The target is holo-[acyl-carrier-protein] synthase from Micrococcales.

Target sequence: MSTSSEPGGTAAGSTDGSTDGTTVAGRAFPPREDGRIVGVGIDVAQISRLEGLLERTPALGERLFAPEERELSLASRAARVAAKEAVGKALGHPGDFSWQDVTVQRTAVRRPYLVLRGATLAAAEELGVTHLHLSLSHDGDIATAIVVAERAEPSPTANTEVPR

Starting minibinder sequence: MTLREQIEEAERAFGATDDDDVGRELLERIEDLRARADSEGEPDDVFDLAVEVYFKLRRELQASEAAR

Here is the predicted structure of the unmutated complex.
């Protein structure tokens, strides 16, 4: 390795051709607070477990699901639980998270996408989120969702004063 | 002890332990308290507390288990 930084930022001395075979440096990839990816969230929900929770606690469905979600299949509702949790994880669990703040909608060609409202929307806007990406899946007794929150690349005009 | 007090006690006990098995047992207790708050007709704020505490602690337990 011609130039090495130890994990933790310590610069290893480097000379031409002198570091081979004596020190192997790794490169850390800690979470970035200043990158285009604001966060990634994933969650898994067990469909039969959700069924049991809803049977034991009938009022729970009205707390977790928007009215239009309550008519979905159990598997689809479990995927919504996973999506709502994945949003929270991607945003770093902002304080006033509400289950009704996050719903899944579909385009005309049935692609799912997220709609945020209320405090969850405000938290996303505070973080600079301009895009949310969603994938849902369920198979057998498992429903899963992944969410990627990203901020747009700054406009060259917004980031740089051009003296023209 | 009221159901609100039992929910709050379970949350405090969860915060006092770093044993994931104990945490899981406390999460199950809150799940049961939530079901009781619904079935016994408790005020909405007690039920909503049980919902909020359950999911908050579930997330904390998931994070603790992932860190091990």
């Amino acid at each position: 390795m011609s130039t090495s930084s130890e994990p933790g930022g310590t610069a290893a001395g480097s000379t031409d051709g002198s570091t081979d075979g004596t020190t192997v440096a790794g490169r850390a990839f800690p979470p970035r607070e200043d990158g285009r990816i604001v966060g990634v969230g994933i969650d898994v929900a067990q469909i039969s477990r959700l069924e049991g929770l809803l049977e034991r606690t009938p009022a729970l469905g009205e707390r977790l699901f928007a009215p239009e979600e309550r008519e979905l299949s159990l598997a689809s509702r479990a995927a919504r639980v996973a999506a709502k949790e994945a949003v929270g994880k991607a945003l770093g669990h902002p304080g006033d998270f509400s289950w009704q703040d996050v719903t899944v909608q579909r385009t005309a060609v049935r692609r799912p996408y997220l709609v945020l409202r209320g405090a969850t929307l405000a938290a996303a806007e505070e973080l600079g989120v301009t895009h949310l990406h969603l994938s849902l899946s369920h198979d057998g007794d498992i429903a899963t969702a992944i969410v990627v929150a990203e901020r747009a690349e700054p406009s060259p005009t917004a980031n740089t004063e051009v003296p023209r | 002890m009221t159901l609100r007090e039992q929910i709050e006690e379970a949350e405090r006990a969860f915060g006092a332990t770093d044993d994931d098995d104990v945490g899981r047992e406390l999460l199950e207790r809150i799940e049961d308290l939530r079901a009781r708050a619904d079935s016994e007709g408790e005020p909405d704020d007690v039920f909503d507390l049980a919902v909020e505490v359950y999911f908050k602690l579930r997330r904390e337990l998931q994070a603790s288990e992932a860190a091990r």

All structures and outcomes here are computed predictions rather than measurements, and real binding may differ.

## Candidate 1: F47I

F47I scores far below the starting design. The binder's F47, on helix 3, lies against target T57, A59 and R63, whereas the isoleucine variant cannot be placed reliably on the target. A shorter, branched side chain probably fails to cover the surface that the ring spans.

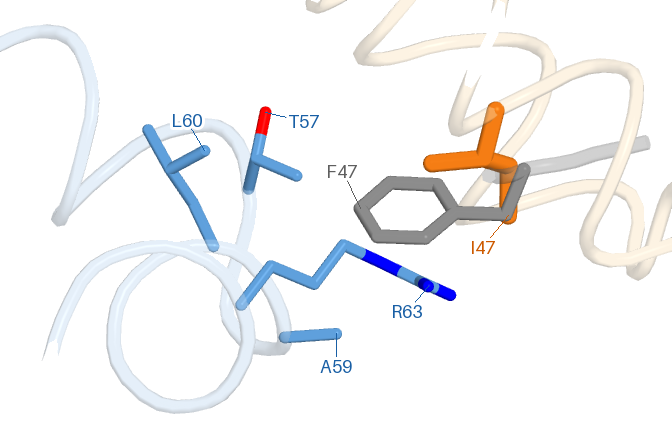
F47I beside target T57, A59, L60 and R63, with the old side chain gray, the new one orange and target residues blue. The close-ups each come from a single predicted structure, whose polar contacts are dashed; the description keeps to bonds found in a majority of the models.

## Candidate 2: D38Y/D48E

D38Y/D48E is predicted to impair binding severely relative to the start. Binder D38, on helix 2, touches target T57 and A59 and hydrogen-bonds to the A59 backbone, while D48, on helix 3, forms a salt bridge with target R63. The variant has no dependable binding mode. Tyrosine's bulk or glutamate's extra length could be responsible.

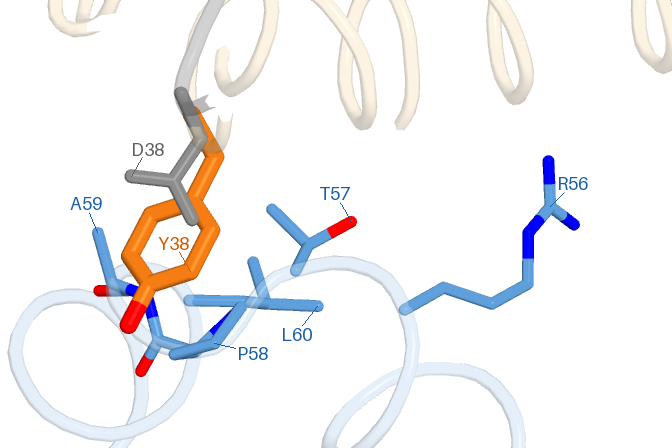
D38Y, overlaid on the earlier design's pose, near target R56, T57 and A59.

## Candidate 3: A35L/D44Q/V51L

With A35L/D44Q/V51L, predicted affinity falls sharply. In the starting binder, A35 on helix 2 grazes target R56 and T57; on helix 3, D44 skims target R63 and V51 rests against it. The new complex is too uncertain to interpret, and the loss cannot be assigned to one mutation.

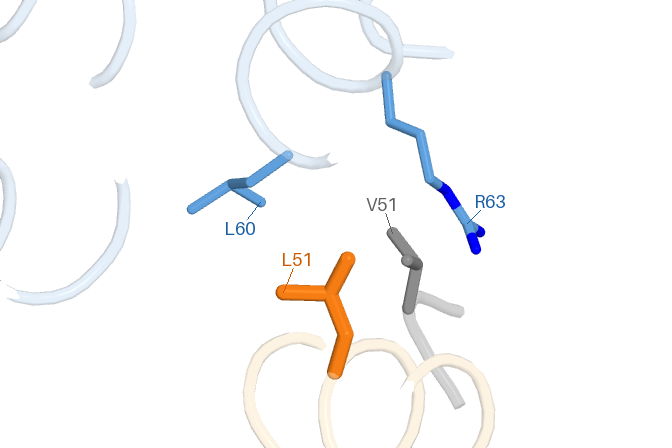
V51L next to target L60 and R63.

## Candidate 4: D32W/D38M/R58Y

D32W/D38M/R58Y is expected to be a much weaker binder than the start, which remains the best design so far. The mutations remove the groups behind binder D32's salt bridge to target R56, D38's hydrogen bond to target A59 and R58's salt bridge to target D43. No convincing pose emerges, suggesting that these uncharged side chains do not make up for the lost polar pairings.

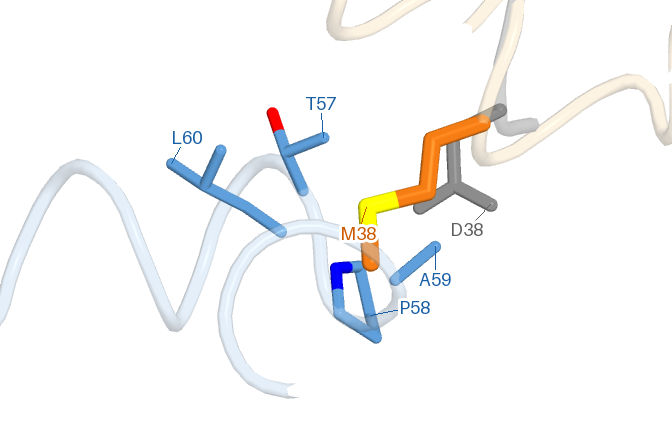
D38M, superimposed on the earlier design's pose, with target T57, P58, A59 and L60.

## Candidate 5: S39A/V51I

S39A/V51I scores above the start and becomes the best design so far. Binder I51 keeps valine's contact with target R63 and also reaches L60, while binder R58 gains a hydrogen bond to the backbone of target V44. Position 39, on helix 2, makes no lasting contact in either form. Fuller hydrophobic packing by isoleucine is a plausible cause, although the mutations are not tested separately.

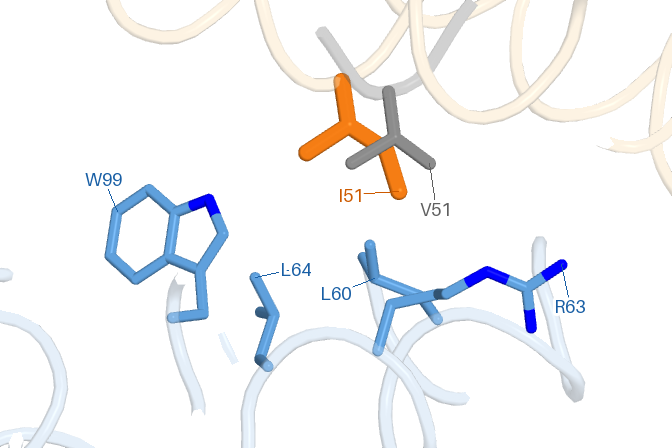
V51I among target L60, R63, L64 and W99.

## Candidate 6: D45S

D45S leaves predicted affinity essentially unchanged. Neither aspartate nor serine at this helix 3 position engages the target consistently, which fits the neutral result. The mutation is not carried forward.

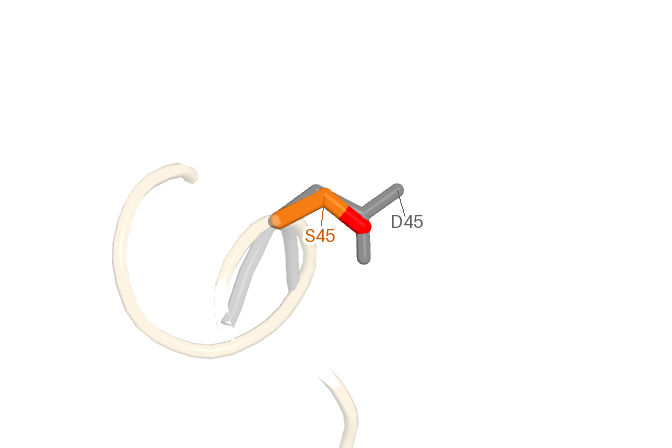
D45S, with no target residue near enough to draw.

## Candidate 7: Y54R

Y54R is far inferior by the score to the best design so far. Binder Y54, on helix 3, only brushes target R49 and L53, yet its replacement leaves the binder without a reliable placement. A positive charge near target R49 may be unfavorable in this sequence context, but the light original contacts do little to explain so large a loss.

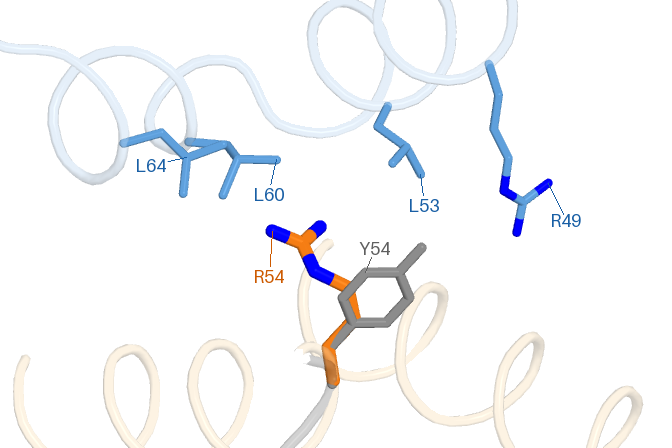
Y54R, laid onto the earlier design's pose, near target R49, L53 and L60.

## Candidate 8: R58K

Predicted affinity falls steeply with R58K. Binder R58, on helix 3, both pairs with target D43 and hydrogen-bonds to the V44 backbone; the lysine variant yields no trustworthy complex. Lysine keeps the charge but lacks arginine's broad, hydrogen-bonding guanidinium group, on which this version of the binder may depend.

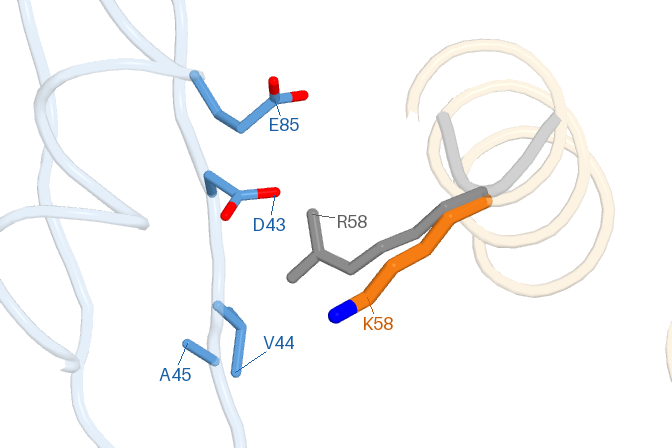
R58K, overlaid on the earlier design's pose, beside target D43, V44 and E85.

## Candidate 9: F55I

F55I is predicted to impair binding greatly. The ring of binder F55, on helix 3, sits against target L64, E85 and W99, and with isoleucine the docking becomes uncertain. Hydrophobicity alone seems insufficient here, perhaps because the patch needs the reach and flat face of a ring.

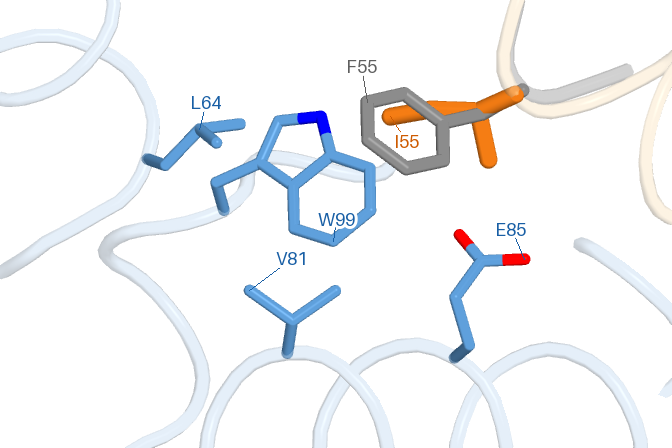
F55I, placed on the earlier design's pose, among target L64, V81, E85 and W99.

## Candidate 10: A13L

A13L scores about level with the best design so far and is not kept. Position 13, on helix 1, has no persistent target contact with either side chain. Elsewhere, binder F47 gains contact with target L60 and binder E31 loses a salt bridge to target R56, with no evident net effect.

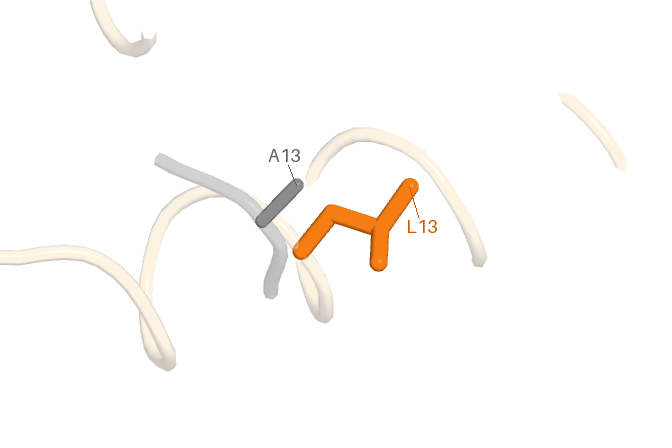
A13L, with no target residue within drawing distance.

## Candidate 11: E65R

Predicted affinity rises with E65R, which joins S39A/V51I in the best design so far. Neither residue at this position, late in helix 3, holds a steady contact with the target, although binder F47 now reaches target L60. That contact also appears with the neutral A13L, so the contacts do not explain the gain.

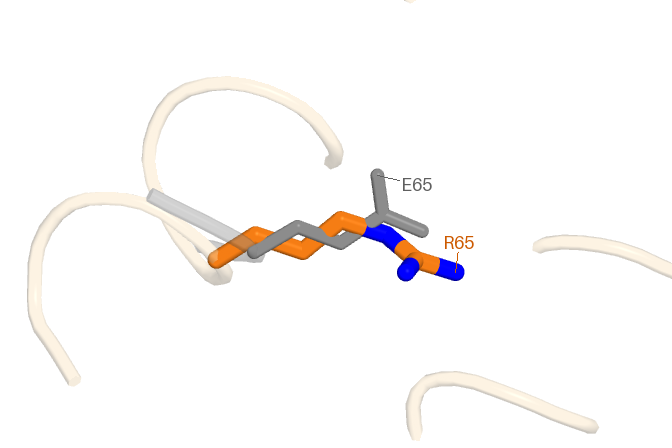
E65R, with no target residue close enough to show.

## Candidate 12: D48E/R59I

D48E/R59I scores far below the best design so far. Binder D48 pairs with target R63, while R59, also on helix 3, lies along target E85, K89 and H93, forming a salt bridge to E85 and a hydrogen bond to H93. The variant's position on the target is unresolved. Isoleucine can make neither polar interaction, but D48E, shared with candidate 2, may also contribute.

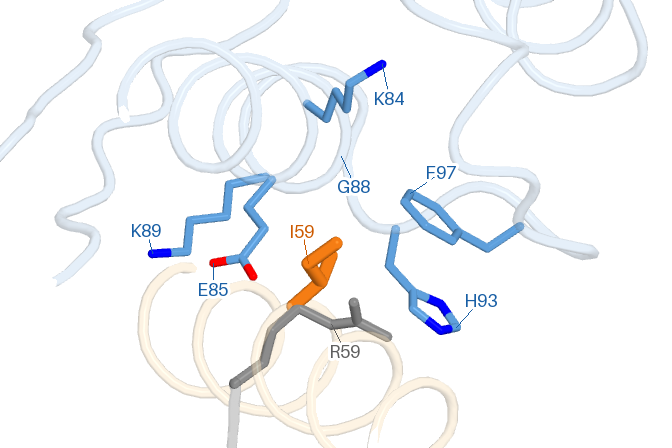
R59I near target E85, K89 and H93.

## Candidate 13: F47L

F47L is expected to make a much weaker binder. Where binder F47 covers target T57, A59, L60 and R63, leucine makes only glancing contact with T57, A59 and R63. Binder R34 and Y54 gain packing on target T57 and L53, respectively, but F55 loses target E85 and R59 loses its hydrogen bond to target H93. Together with F47I, this suggests that smaller aliphatic side chains cannot replace the ring.

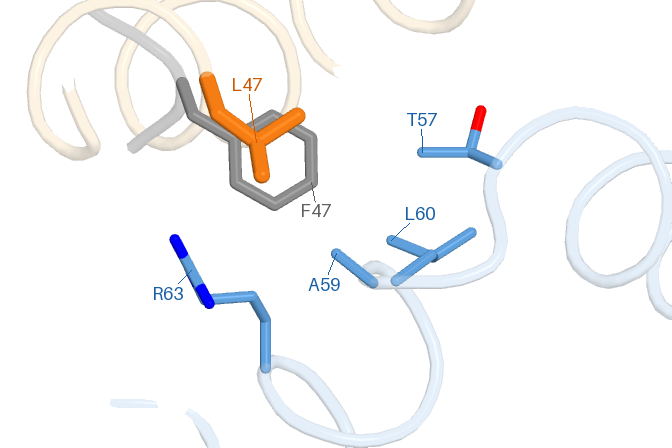
F47L against target T57, A59, L60 and R63.

## Candidate 14: R34I/D44E/R59L

R34I/D44E/R59L is inferior by the score and is dropped. On binder helix 2, I34 touches target T57 in place of L60. Binder E44 preserves the salt bridge that D44 now makes with target R63, whereas L59 retains only target K89, giving up E85 and H93. Binder Y54 gains target L53, but D38 loses its hold on target A59 and F55 loses target E85. The missing polar bonds are a plausible cause, though no mutation is isolated.

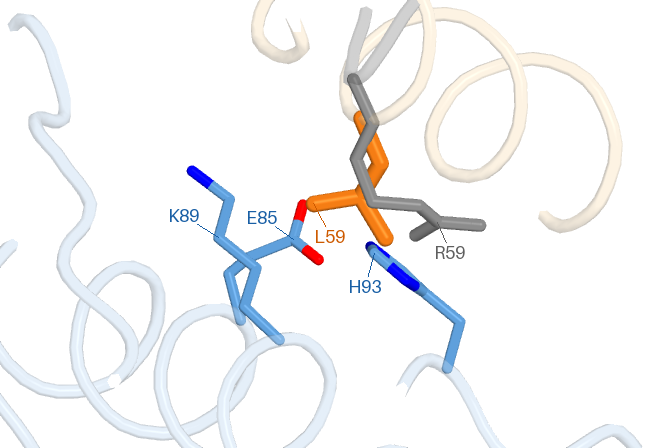
R59L beside target E85, K89 and H93.

## Candidate 15: D44Q

With D44Q alone, predicted affinity falls a long way. Binder D44's salt bridge to target R63 gives way to a faint touch from glutamine. Binder D38 also loses its packing and hydrogen bond with target A59, and F47 loses target L60. The negative charge probably helps seat this region, and its removal may have contributed to candidate 3's result.

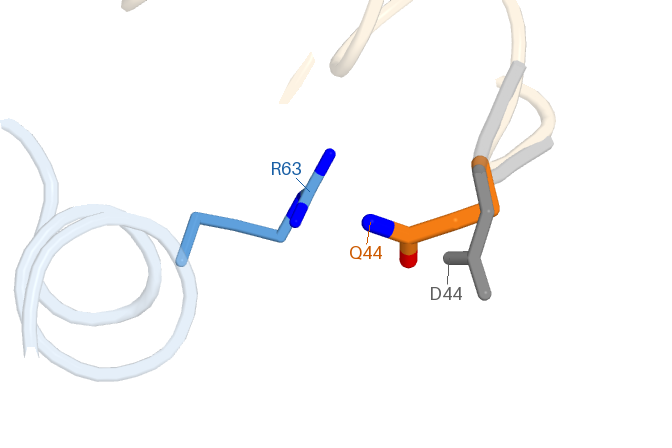
D44Q next to target R63.

## Candidate 16: R34M

R34M is predicted to improve binding and is added to the best design so far. Binder M34 keeps arginine's contact with target L60 and adds T57. Binder Y54 settles against target L53 and Q62 hydrogen-bonds to the backbone of target V44, while R59 loses its hydrogen bond to target H93. Flexible, nonpolar methionine may suit this site because it still reaches L60, which isoleucine in candidate 14 does not.

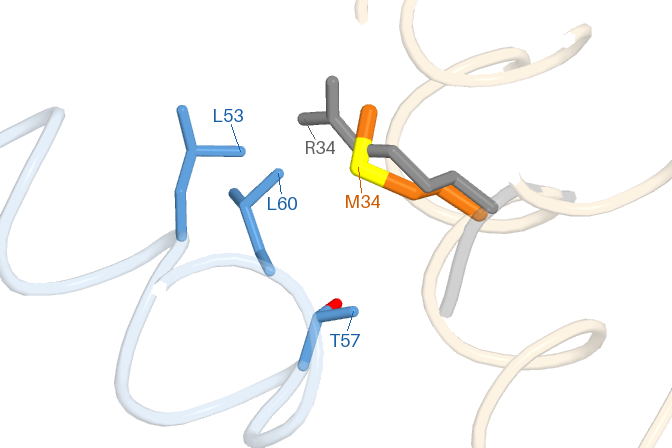
R34M among target L53, T57 and L60.

## Candidate 17: R24E/Y54R/R58K

R24E/Y54R/R58K scores above the best design so far, and all three mutations are kept. On binder helix 2, E24 forms a salt bridge with target R49 where R24 had no stable contact, and L27 also comes to rest on R49. Binder R54 trades tyrosine's packing on target L53 for a position near the like-charged R49. Binder K58 merely grazes target V44, without arginine's bonds to D43 and V44. Binder M34, F47 and F55 lose contact with target T57, L60 and V81, respectively.

Y54R and R58K each score very poorly alone, so context matters. E24 may offset the positive charge around target R49, but the binder has also acquired E65R and R34M since those candidates, and no single mutation can be credited.

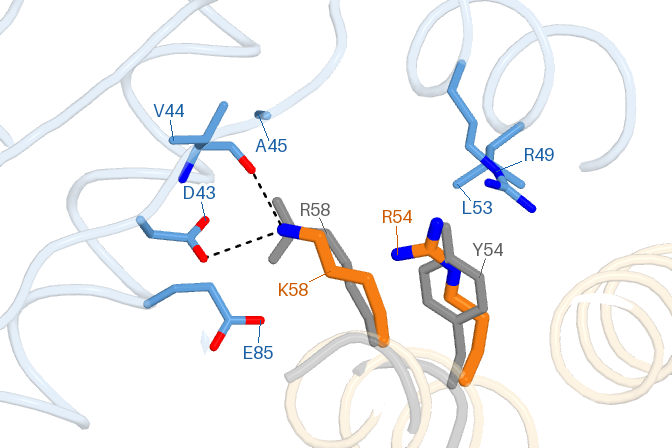
R58K and Y54R with target D43, V44, R49 and L53.

## Final design

Candidate 17 is the best overall and scores far above the start, carrying R24E/R34M/S39A/V51I/Y54R/R58K/E65R.

Final sequence: MTLREQIEEAERAFGATDDDDVGEELLERIEDLMARADAEGEPDDVFDLAIEVRFKLKRELQASRAAR

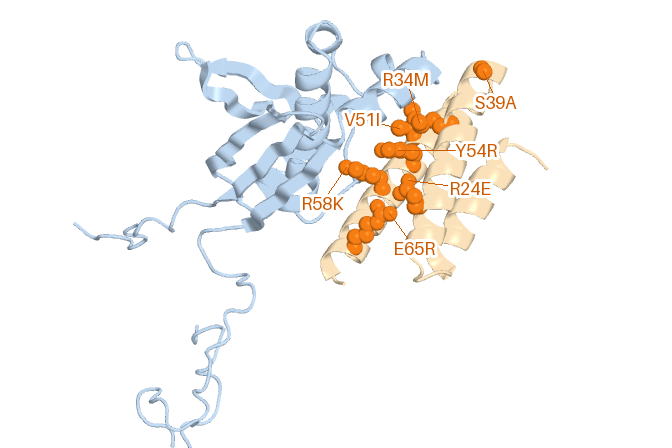
The whole final complex, with the target pale blue, the binder pale orange and side chains that differ from the start as orange spheres.

## What this target wants

The predictions favor a hydrophobic center on binder helices 2 and 3. Phenylalanine is preferred at 47, against target T57, A59 and R63, and at 55, against target L64 and W99. Methionine at 34 and isoleucine at 51 cover target L60, although I51's benefit is seen only together with S39A.

Around this center, the favored design meets the target's arginines with acids: binder E24 and E31 pair with R49, D32 with R56, and D44 and D48 with R63. The evidence is most direct for D44. Binder D38 hydrogen-bonds to the backbone of target A59, R59 pairs with target E85, and Q62 hydrogen-bonds to target K89 and the V44 backbone.

The predictions disfavor smaller aliphatic residues at binder positions 47 and 55, and loss of the charge at 44. Replacements at 32, 38, 48 and 59 appear only in lower-scoring combinations, so keeping those residues is prudent, though their individual importance is unproven. Y54R and R58K are best avoided as isolated changes, since they are favored only together and alongside R24E, in a binder that already carries R34M and E65R.